# Editing a nanobody against an HPr family phosphocarrier protein

Target, from Candidatus Avisuccinivibrio stercorigallinarum: MQEFTFELSDPRGIHARPAGILSKFLSRFACDITIGAAEDDQVNAKHLLELMQLPLRQGDTLLMQFSGRDEVEAAEQTERFLSEHF

Starting nanobody: QVQLQESGGGLVQAGGSLRLSCAVSGSILSLQLMDWYRQAPGKQRELVASLFDDGITFYADSVKGRFTITRDNAKNTVYLQMNSLKPEDTAVYYCHAVRLLGRGGSDAINYWGQGTQVTVSS

Structure prediction before any mutation:
């Protein structure tokens, strides 16, 4: 399992536009990918509606977890994608 | 099924330009994400540019302002216009696409082209 955290800068949280972008980006990977404020509070990051329903505020730290055959590649590409575009 | 075939690679001097083409066999409209990746000798594959089905684009920082990804639905083709080329852009360039069969990534299909070589001489 691979994991990392990132800080959410958008005051609106993960709303429809960034949720759609992120879920589509993550769809290239075969592994299971989850996101949430805590380890026991994760949703499927590939699922648009679950992303939009995360109870998040500006400045919250999000934990992403990657589990599967391509977890290393997925975590590395996703962390870079988030740093460059979110 | 969808098949991707790249063309347009070659040898070019630094500062020059090339346009890569990715011909899509099947319907380009069924693809939610079209990408260009590149792989230089001895390096891991790198995402260069992405084009989403709603027209949004993203670029790696190393190519921003120099590369442009576009699609032409009538010609069933995706392009990568590469300007101000540098020797460090030398790589095999791969066309990649994602077709979503359901919500999010639950039923995604990935397609890869065979690659086209781009060599930038100093």
């Amino acid at each position: 399992m691979q994991e990392f955290t990132f800080e959410l800068s958008d005051p609106r949280g993960i709303h429809a536009r960034p949720a759609g972008i992120l879920s589509k980006f993550l769809s290239r990977f075969a592994c299971d990918i989850t996101i949430g404020a805590a380890e026991d509070d994760q949703v499927n990051a590939k699922h648009l509606l679950e992303l939009m329903q995360l109870p998040l505020r500006q400045g919250d730290t999000l934990l992403m977890q990657f589990s599967g055959r391509d977890e290393v590649e997925a975590a590395e590409q996703t962390e870079r994608f988030l740093s460059e575009h979110f | 099924q969808v098949q991707l075939q790249e063309s347009g690679g070659g040898l070019v001097q630094a500062g020059g330009s090339l346009r890569l083409s990715c011909a899509v066999s099947g319907s380009i409209l069924s693809l939610q994400l079209m990408d260009w990746y590149r792989q230089a000798p001895g390096k891991q594959r790198e995402l260069v540019a992405s084009l989403f089905d709603d027209g949004i684009t993203f670029y790696a920082d190393s190519v921003k302002g120099r590369f442009t990804i576009t699609r032409d639905n009538a010609k069933n083709t995706v392009y990568l216009q590469m300007n101000s080329l540098k020797p460090e852009d030398t790589a095999v360039y791969y066309c990649h696409a994602v077709r979503l069969l359901g919500r999010g990534g639950s039923d995604a299909i990935n397609y890869w082209g065979q690659g086209t070589q781009v060599t930038v001489s100093s």

The site is mostly helical. It combines the target's hydrophobic Ile21, Phe25 and Phe81 with polar and charged residues, including Lys24, Ser27, Arg28, Glu73, Gln77, Glu84 and His85. Asn44, Lys46 and His47 lie in an adjoining loop.

All structures and binding effects here are computed, and none is measured. Numbering is sequential along each chain, without an antibody scheme. Each round edits the working design, the best nanobody so far, and is compared with it.

## Round 1: N110H

Q: What happens when histidine replaces the binder's Asn110 in CDR3?

A: Predicted affinity falls. Asn110 hydrogen-bonds to the target's Arg28 backbone, whereas histidine bonds to the Ser27 backbone. Binder Leu33, Leu47 and Ser50 gain contacts with Arg28, but framework Tyr37 loses its hydrogen bonds to target Arg28 and Gln77, probably a poor trade. Asn110 stays.

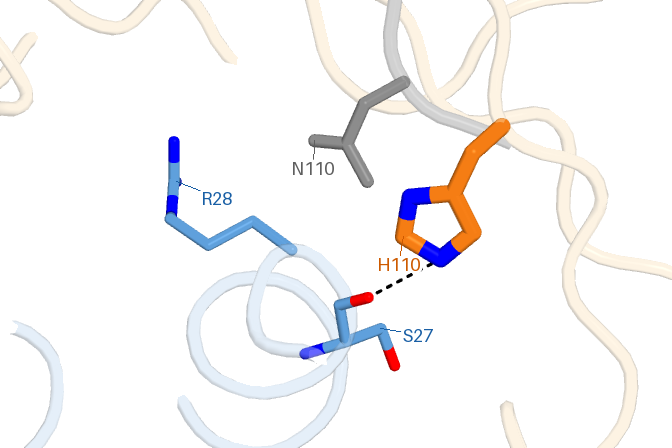
N110H beside target Ser27 and Arg28, with the old side chain gray, the new one orange and target residues blue. Throughout, dashed lines are the polar contacts of just the one model drawn; the text follows the consensus of the predictions, so the two can differ.

## Round 2: L33G/F52W/G104H

Q: How does the binder fare with one edit in each CDR?

A: The modelled interface deteriorates sharply, leaving no reliable pose. Glycine removes a CDR1 side chain that grazes the target, tryptophan enlarges a CDR2 ring resting on target Ile21 and Lys24, and histidine adds bulk to CDR3. Their effects cannot be separated, and none is kept.

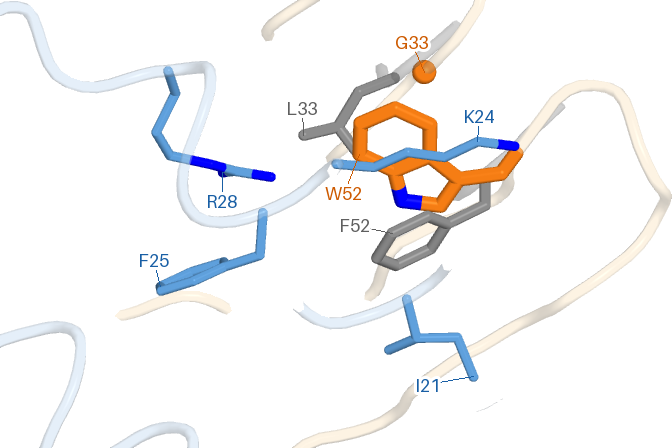
F52W and L33G near target Ile21, Lys24, Phe25 and Arg28.

## Round 3: F58Y/G104D/N110Q

Q: What follows from a hydroxyl in CDR2, plus an acid and a longer amide in CDR3?

A: Predicted affinity falls steeply, and the binder's placement becomes uncertain. Its Phe58 lies against target Ile21, Phe81 and His85, where a hydroxyl may be hard to bury. Glutamine could also overshoot Asn110's backbone hydrogen bond. The set is discarded.

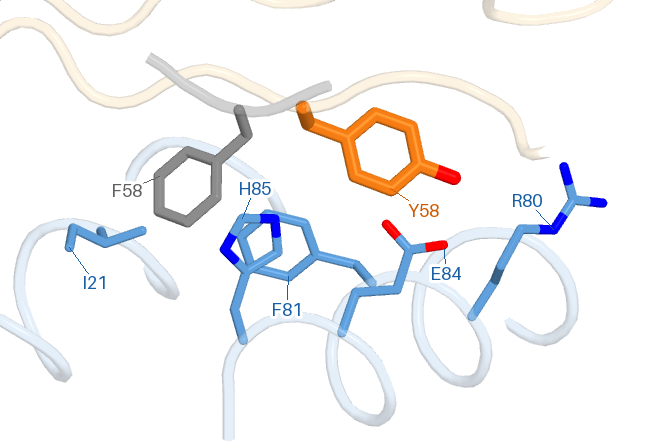
F58Y among target Ile21, Phe81 and His85.

## Round 4: I28L/Q32N/R103L

Q: What do two conservative CDR1 edits and the removal of a CDR3 charge do?

A: Predicted affinity is essentially unchanged. None of these binder positions touches the target consistently, before or after, which probably explains the tolerance. The working design stands.

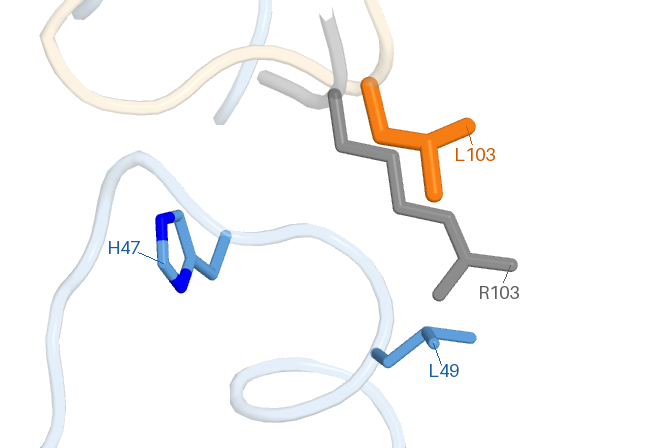
R103L with target His47 and Leu49.

## Round 5: R103S/G105Y/A108V

Q: How does CDR3 respond to shrinking one side chain and enlarging two?

A: The modelled interface deteriorates, and no dependable pose emerges. The binder's Gly105 backbone hydrogen-bonds to target Ser27, and Ala108 rests against the same residue. Larger side chains may crowd this close approach. The edits are dropped.

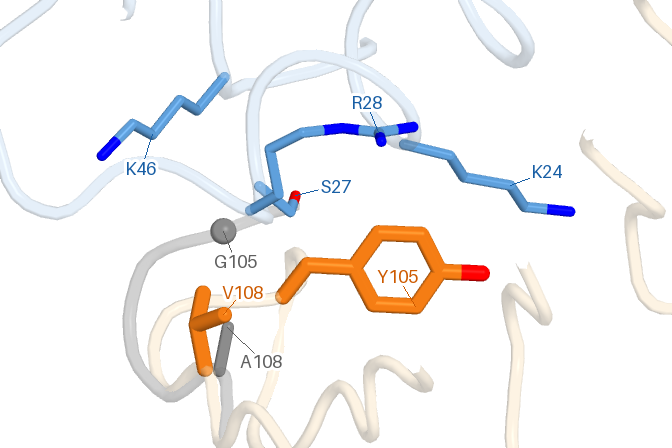
G105Y and A108V, overlaid on the earlier pose, near target Ser27, Arg28 and Lys46.

## Round 6: G104Y

Q: What does an aromatic ring at CDR3 position 104 do?

A: Predicted affinity holds about level. Glycine only brushes target Lys46, while tyrosine reaches Leu49. Framework Asp61 meanwhile loses its packing against target Glu84. There is evidently room for a ring, but no clear gain, so glycine remains.

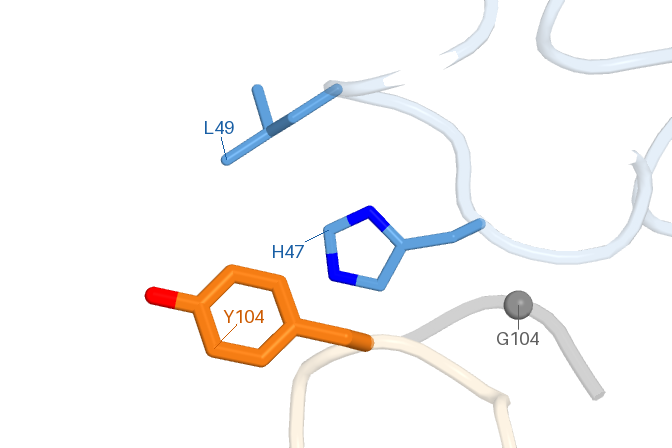
G104Y near target His47 and Leu49, with the old binder overlaid on the new pose.

## Round 7: S50G/R103D/G104D

Q: What comes of a glycine in CDR2 and two adjacent acids in CDR3?

A: Predicted affinity falls a long way, with no trustworthy pose. Binder Ser50 and Gly104 have only marginal contacts and Arg103 has no lasting one, so contacts do not explain the loss. Nothing carries forward.

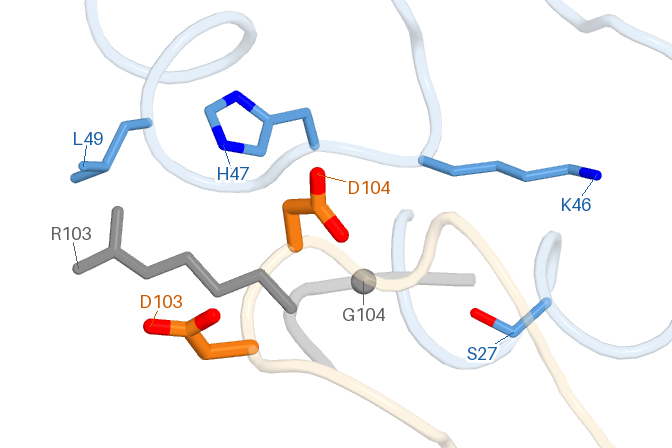
G104D and R103D, overlaid on the earlier pose, near target Lys46, His47 and Leu49.

## Round 8: L33Y/D35G/F58L

Q: What if CDR1 gains a ring and loses an acid while CDR2 loses a ring?

A: The modelled interface deteriorates severely, and the binder cannot be placed reliably. Removing its Asp35 eliminates a salt bridge to target Arg28, and leucine offers Ile21 and Phe81 less surface than Phe58 does. Either could contribute, as could Tyr33. All are dropped.

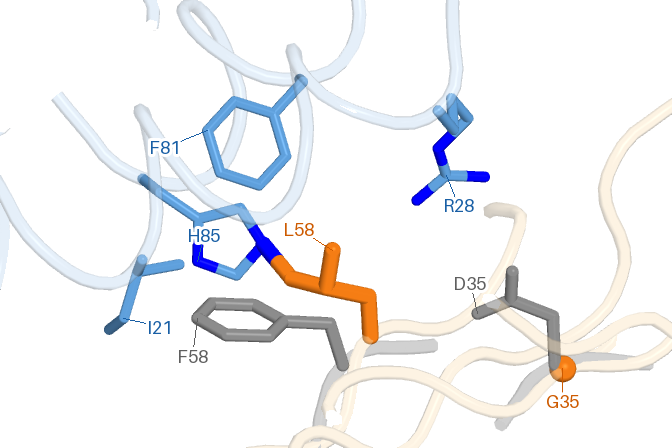
F58L and D35G with target Ile21, Arg28, Phe81 and His85.

## Round 9: Q32N/Y59K/G104S

Q: How does the binder fare with a shorter CDR1 amide, a CDR2 lysine and a CDR3 serine?

A: The modelled interface improves. Binder Asn32 now grazes target Lys24, and Lys59, like the tyrosine, only skirts Glu84 and His85. Ser104 settles against target His47 and binder Ser106 hydrogen-bonds to target Asn44, although Gly105 loses its bond to Ser27. Closer engagement of the target loop may account for the gain, but no edit is isolated. All three enter the working design.

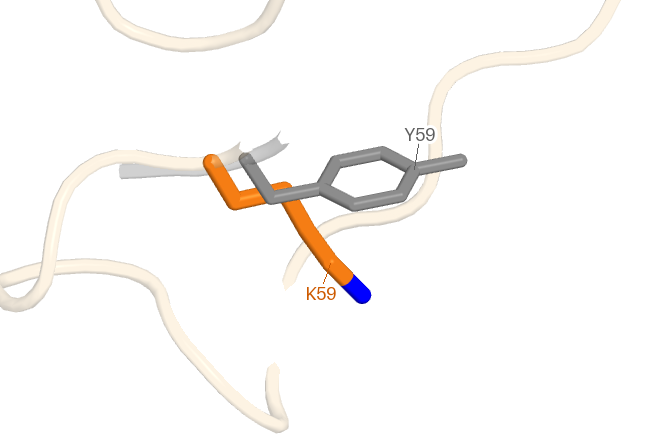
Y59K, with no target residue close enough to be drawn.

## Round 10: S50G/V98A/G105D

Q: What happens when CDR2's Ser50 and CDR3's Val98 shrink and Gly105 becomes an acid?

A: Predicted affinity falls heavily, and the pose is unresolved. Binder Val98 lies against target Arg28, and Gly105 now shares a backbone hydrogen bond with target Lys46. Alanine may cover too little, and aspartate may restrict the loop. The set is dropped.

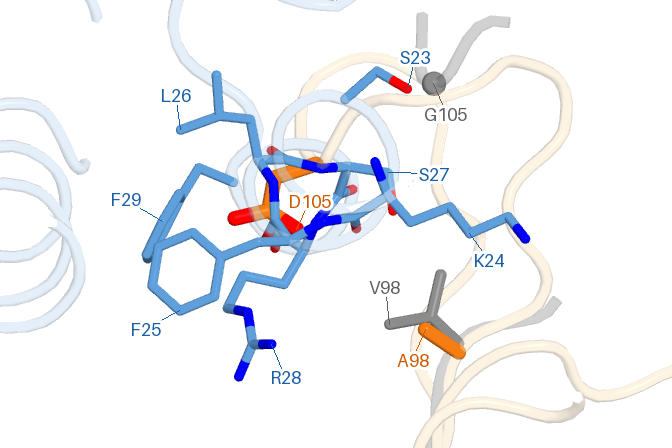
G105D and V98A, overlaid on the earlier pose, near target Lys24, Ser27 and Arg28.

## Round 11: I56F/S104D/N110H

Q: What results from a new CDR2 ring combined with aspartate and histidine in CDR3?

A: The modelled interface deteriorates. Binder Phe56 adds target Phe81 and His85 to isoleucine's contact with Ile21, and Asp104 hydrogen-bonds to the target's Leu48 backbone. However, His110 again shifts to the Ser27 backbone, and binder Tyr37 again loses both hydrogen bonds. The echo of round 1 suggests that histidine is the liability. None is kept.

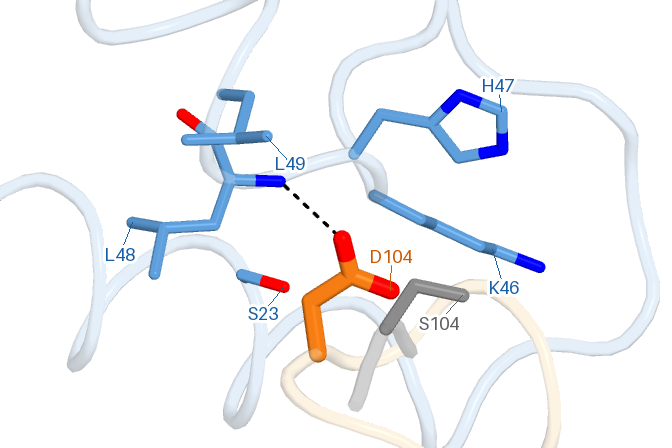
S104D beside target Lys46, His47 and Leu48.

## Round 12: A108Q

Q: What does a long, polar side chain do at CDR3 position 108?

A: Predicted affinity falls sharply, leaving no credible pose. The binder's Ala108 lightly touches target Ser27, and glutamine probably needs more space than this spot offers. Alanine stays.

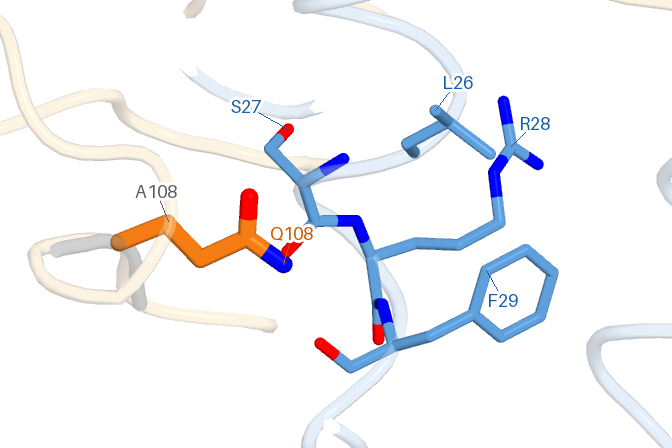
A108Q, overlaid on the earlier pose, near target Ser27 and Arg28.

## Round 13: F52V/I56E/F58S

Q: What if three CDR2 side chains become smaller or more polar?

A: The modelled interface deteriorates drastically, and the pose is uncertain. Binder Phe52, Ile56 and Phe58 all meet target Ile21. Losing two rings and adding a charge probably dismantles this hydrophobic cluster. The edits are discarded.

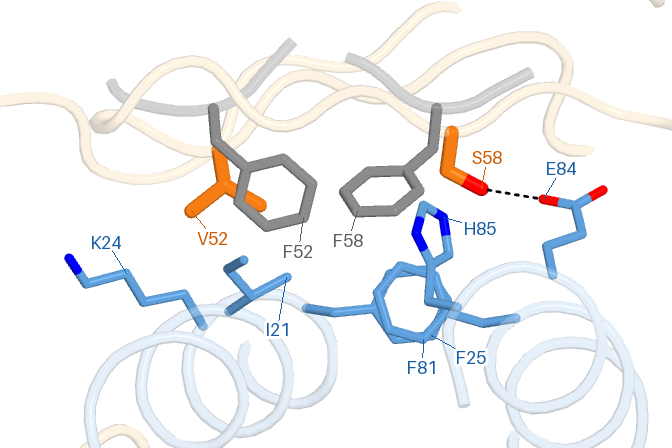
F58S and F52V around target Ile21, Lys24, Phe81 and His85.

## Round 14: I56T/F58W/G105Y

Q: How do threonine and tryptophan in CDR2 combine with tyrosine in CDR3?

A: Predicted affinity falls far, without a dependable pose. Threonine puts a hydroxyl near target Ile21, tryptophan may overfill the space beside Phe81, and tyrosine may disturb the binder's backbone bond to Lys46. The cause is unresolved, and none is kept.

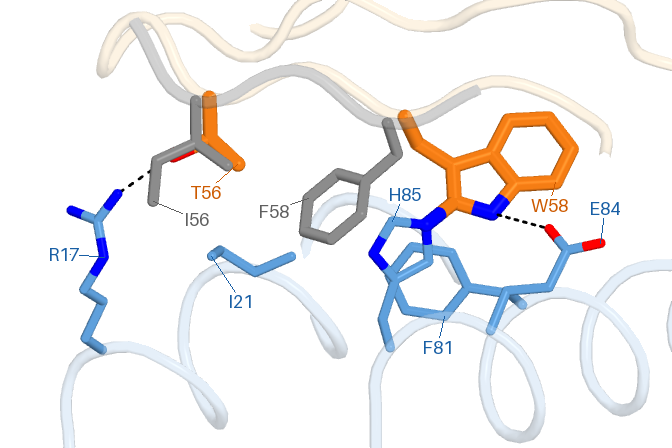
F58W and I56T near target Ile21, Phe81 and His85.

## Round 15: L33I

Q: What does moving a side-chain branch at CDR1 position 33 do?

A: Predicted affinity rises. Leucine only brushes target Lys24, Phe25 and Arg28, whereas isoleucine sits firmly against Lys24. Its shape probably suits the lysine's hydrocarbon stem, outweighing a lost contact between framework Leu47 and target Phe25. Ile33 joins the working design.

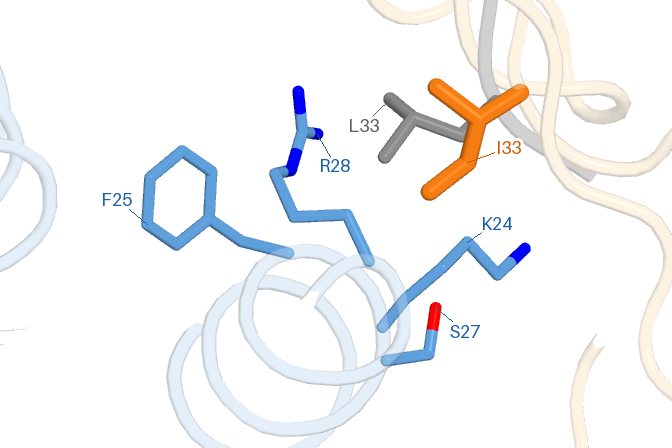
L33I beside target Lys24, Phe25 and Arg28.

## Round 16: F52M/F58L/S104R

Q: What follows when two CDR2 rings become aliphatic and CDR3 gains an arginine?

A: The modelled interface deteriorates greatly. Binder Met52 keeps target Lys24 but loses Ile21 and Phe25, while Leu58 retains its partners and Arg104 only grazes His47. CDR3 also loses hydrogen bonds to target Lys46 and His47. A new salt bridge from binder Asp54 to Lys24 apparently cannot compensate. The set is dropped.

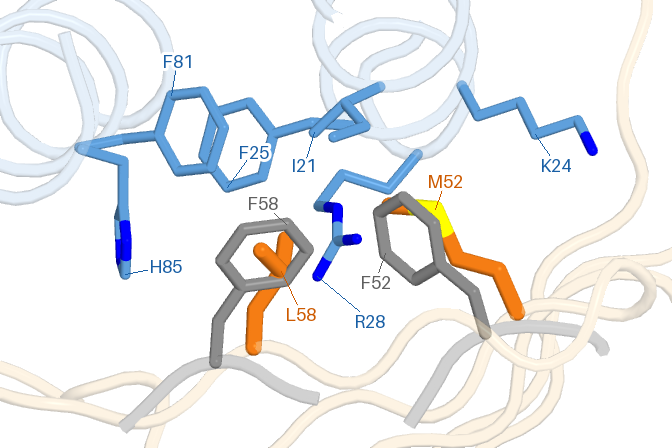
F52M and F58L near target Ile21, Lys24, Phe25 and Phe81.

## Round 17: F52W

Q: What does tryptophan at CDR2 position 52 do on its own?

A: Predicted affinity stays about the same. Both rings contact target Ile21, Lys24 and Phe25, while binder Ala108 slips off Ser27. This suggests that tryptophan alone does not explain round 2. Phe52 remains.

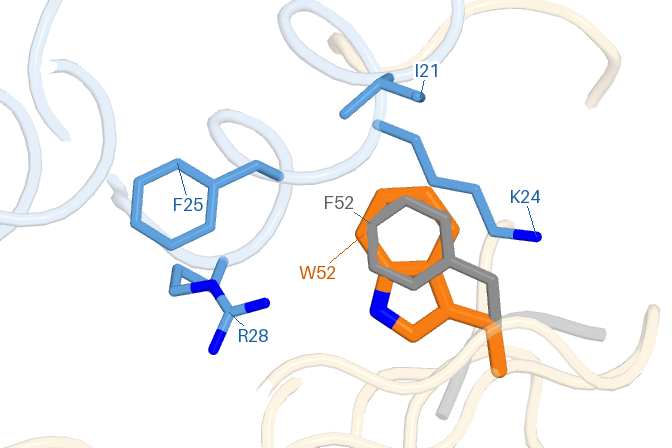
F52W against target Ile21, Lys24 and Phe25.

## Round 18: D35P/F58E/S106T

Q: How does the binder respond to proline in CDR1, glutamate in CDR2 and threonine in CDR3?

A: Predicted affinity falls steeply, and no reliable placement is found. Proline removes the salt bridge to target Arg28, and glutamate brings charge to the Ile21 and Phe81 patch. Both seem costlier than threonine, which retains the hydroxyl that binder Ser106 can now offer target His47. All are discarded.

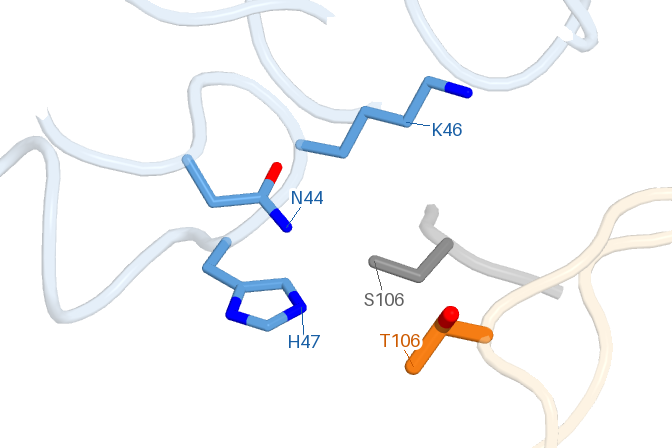
S106T, overlaid on the earlier pose, near target Asn44, Lys46 and His47.

## Round 19: K59I/L100I/A108S

Q: What comes of isoleucines in CDR2 and CDR3, together with serine at 108?

A: The modelled interface improves. Binder Ile100 fits against target Ser27, which leucine only skims, and Ser108 replaces alanine's nonpolar contact with a hydrogen bond to the Ser27 backbone. Ile59 remains peripheral, and framework Asp61 loses a backbone bond to target Glu84. A closer fit around Ser27 is the likely benefit, though the edits share the credit. All three are kept.

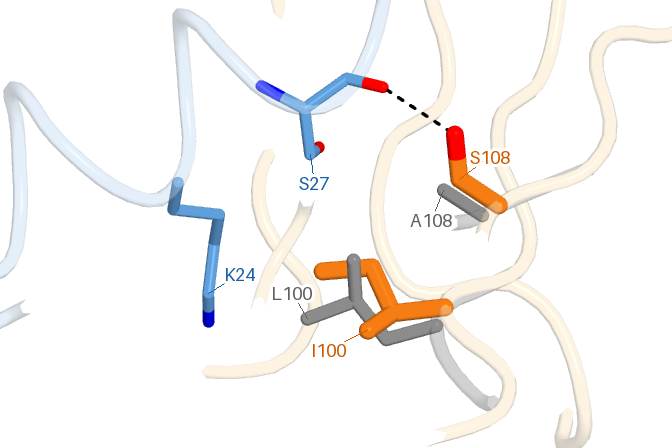
L100I and A108S near target Lys24 and Ser27.

## The resulting design

The best design carries Q32N/L33I/Y59I/L100I/G104S/A108S. Its interface is modelled with confidence, and its predicted affinity is far above that of the starting nanobody.

Final nanobody: QVQLQESGGGLVQAGGSLRLSCAVSGSILSLNIMDWYRQAPGKQRELVASLFDDGITFIADSVKGRFTITRDNAKNTVYLQMNSLKPEDTAVYYCHAVRILGRSGSDSINYWGQGTQVTVSS

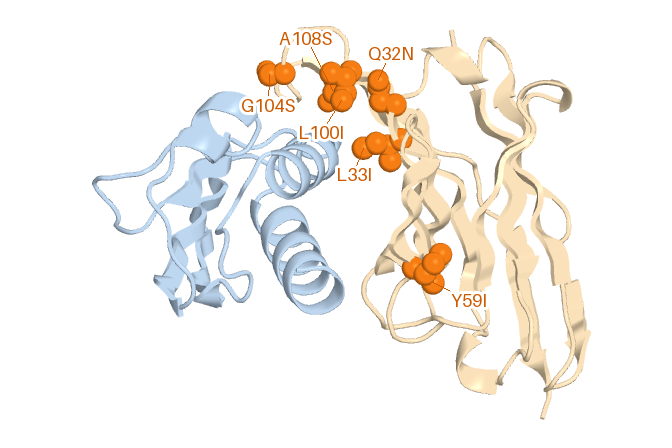
The final complex, with the target pale blue, the binder pale orange and side chains that differ from the start as orange spheres.

## What this target wants

The predictions favor aromatic cover for the target's hydrophobic patch: binder Phe52, or tryptophan, over Ile21, Lys24 and Phe25, and Phe58 against Ile21, Phe81 and His85. Every variant replacing Phe58 fares much worse, though always alongside other edits.

They also favor keeping the polar network. Binder Asp35, Tyr37 and Asn110 engage target Arg28, while binder Asp53 pairs with Lys24 and Arg45 with Glu73. Branched hydrophobic side chains fill in around it, with binder Ile33 against Lys24 and Val98 and Ile100 against Ser27. Small serines suit binder position 104, beside target His47, and position 108, at the Ser27 backbone.

The predictions argue against histidine at binder position 110 and a long side chain at 108. On the weaker evidence of combined edits, they also discourage replacing the binder's Asp35 or Gly105, or stripping the rings from CDR2.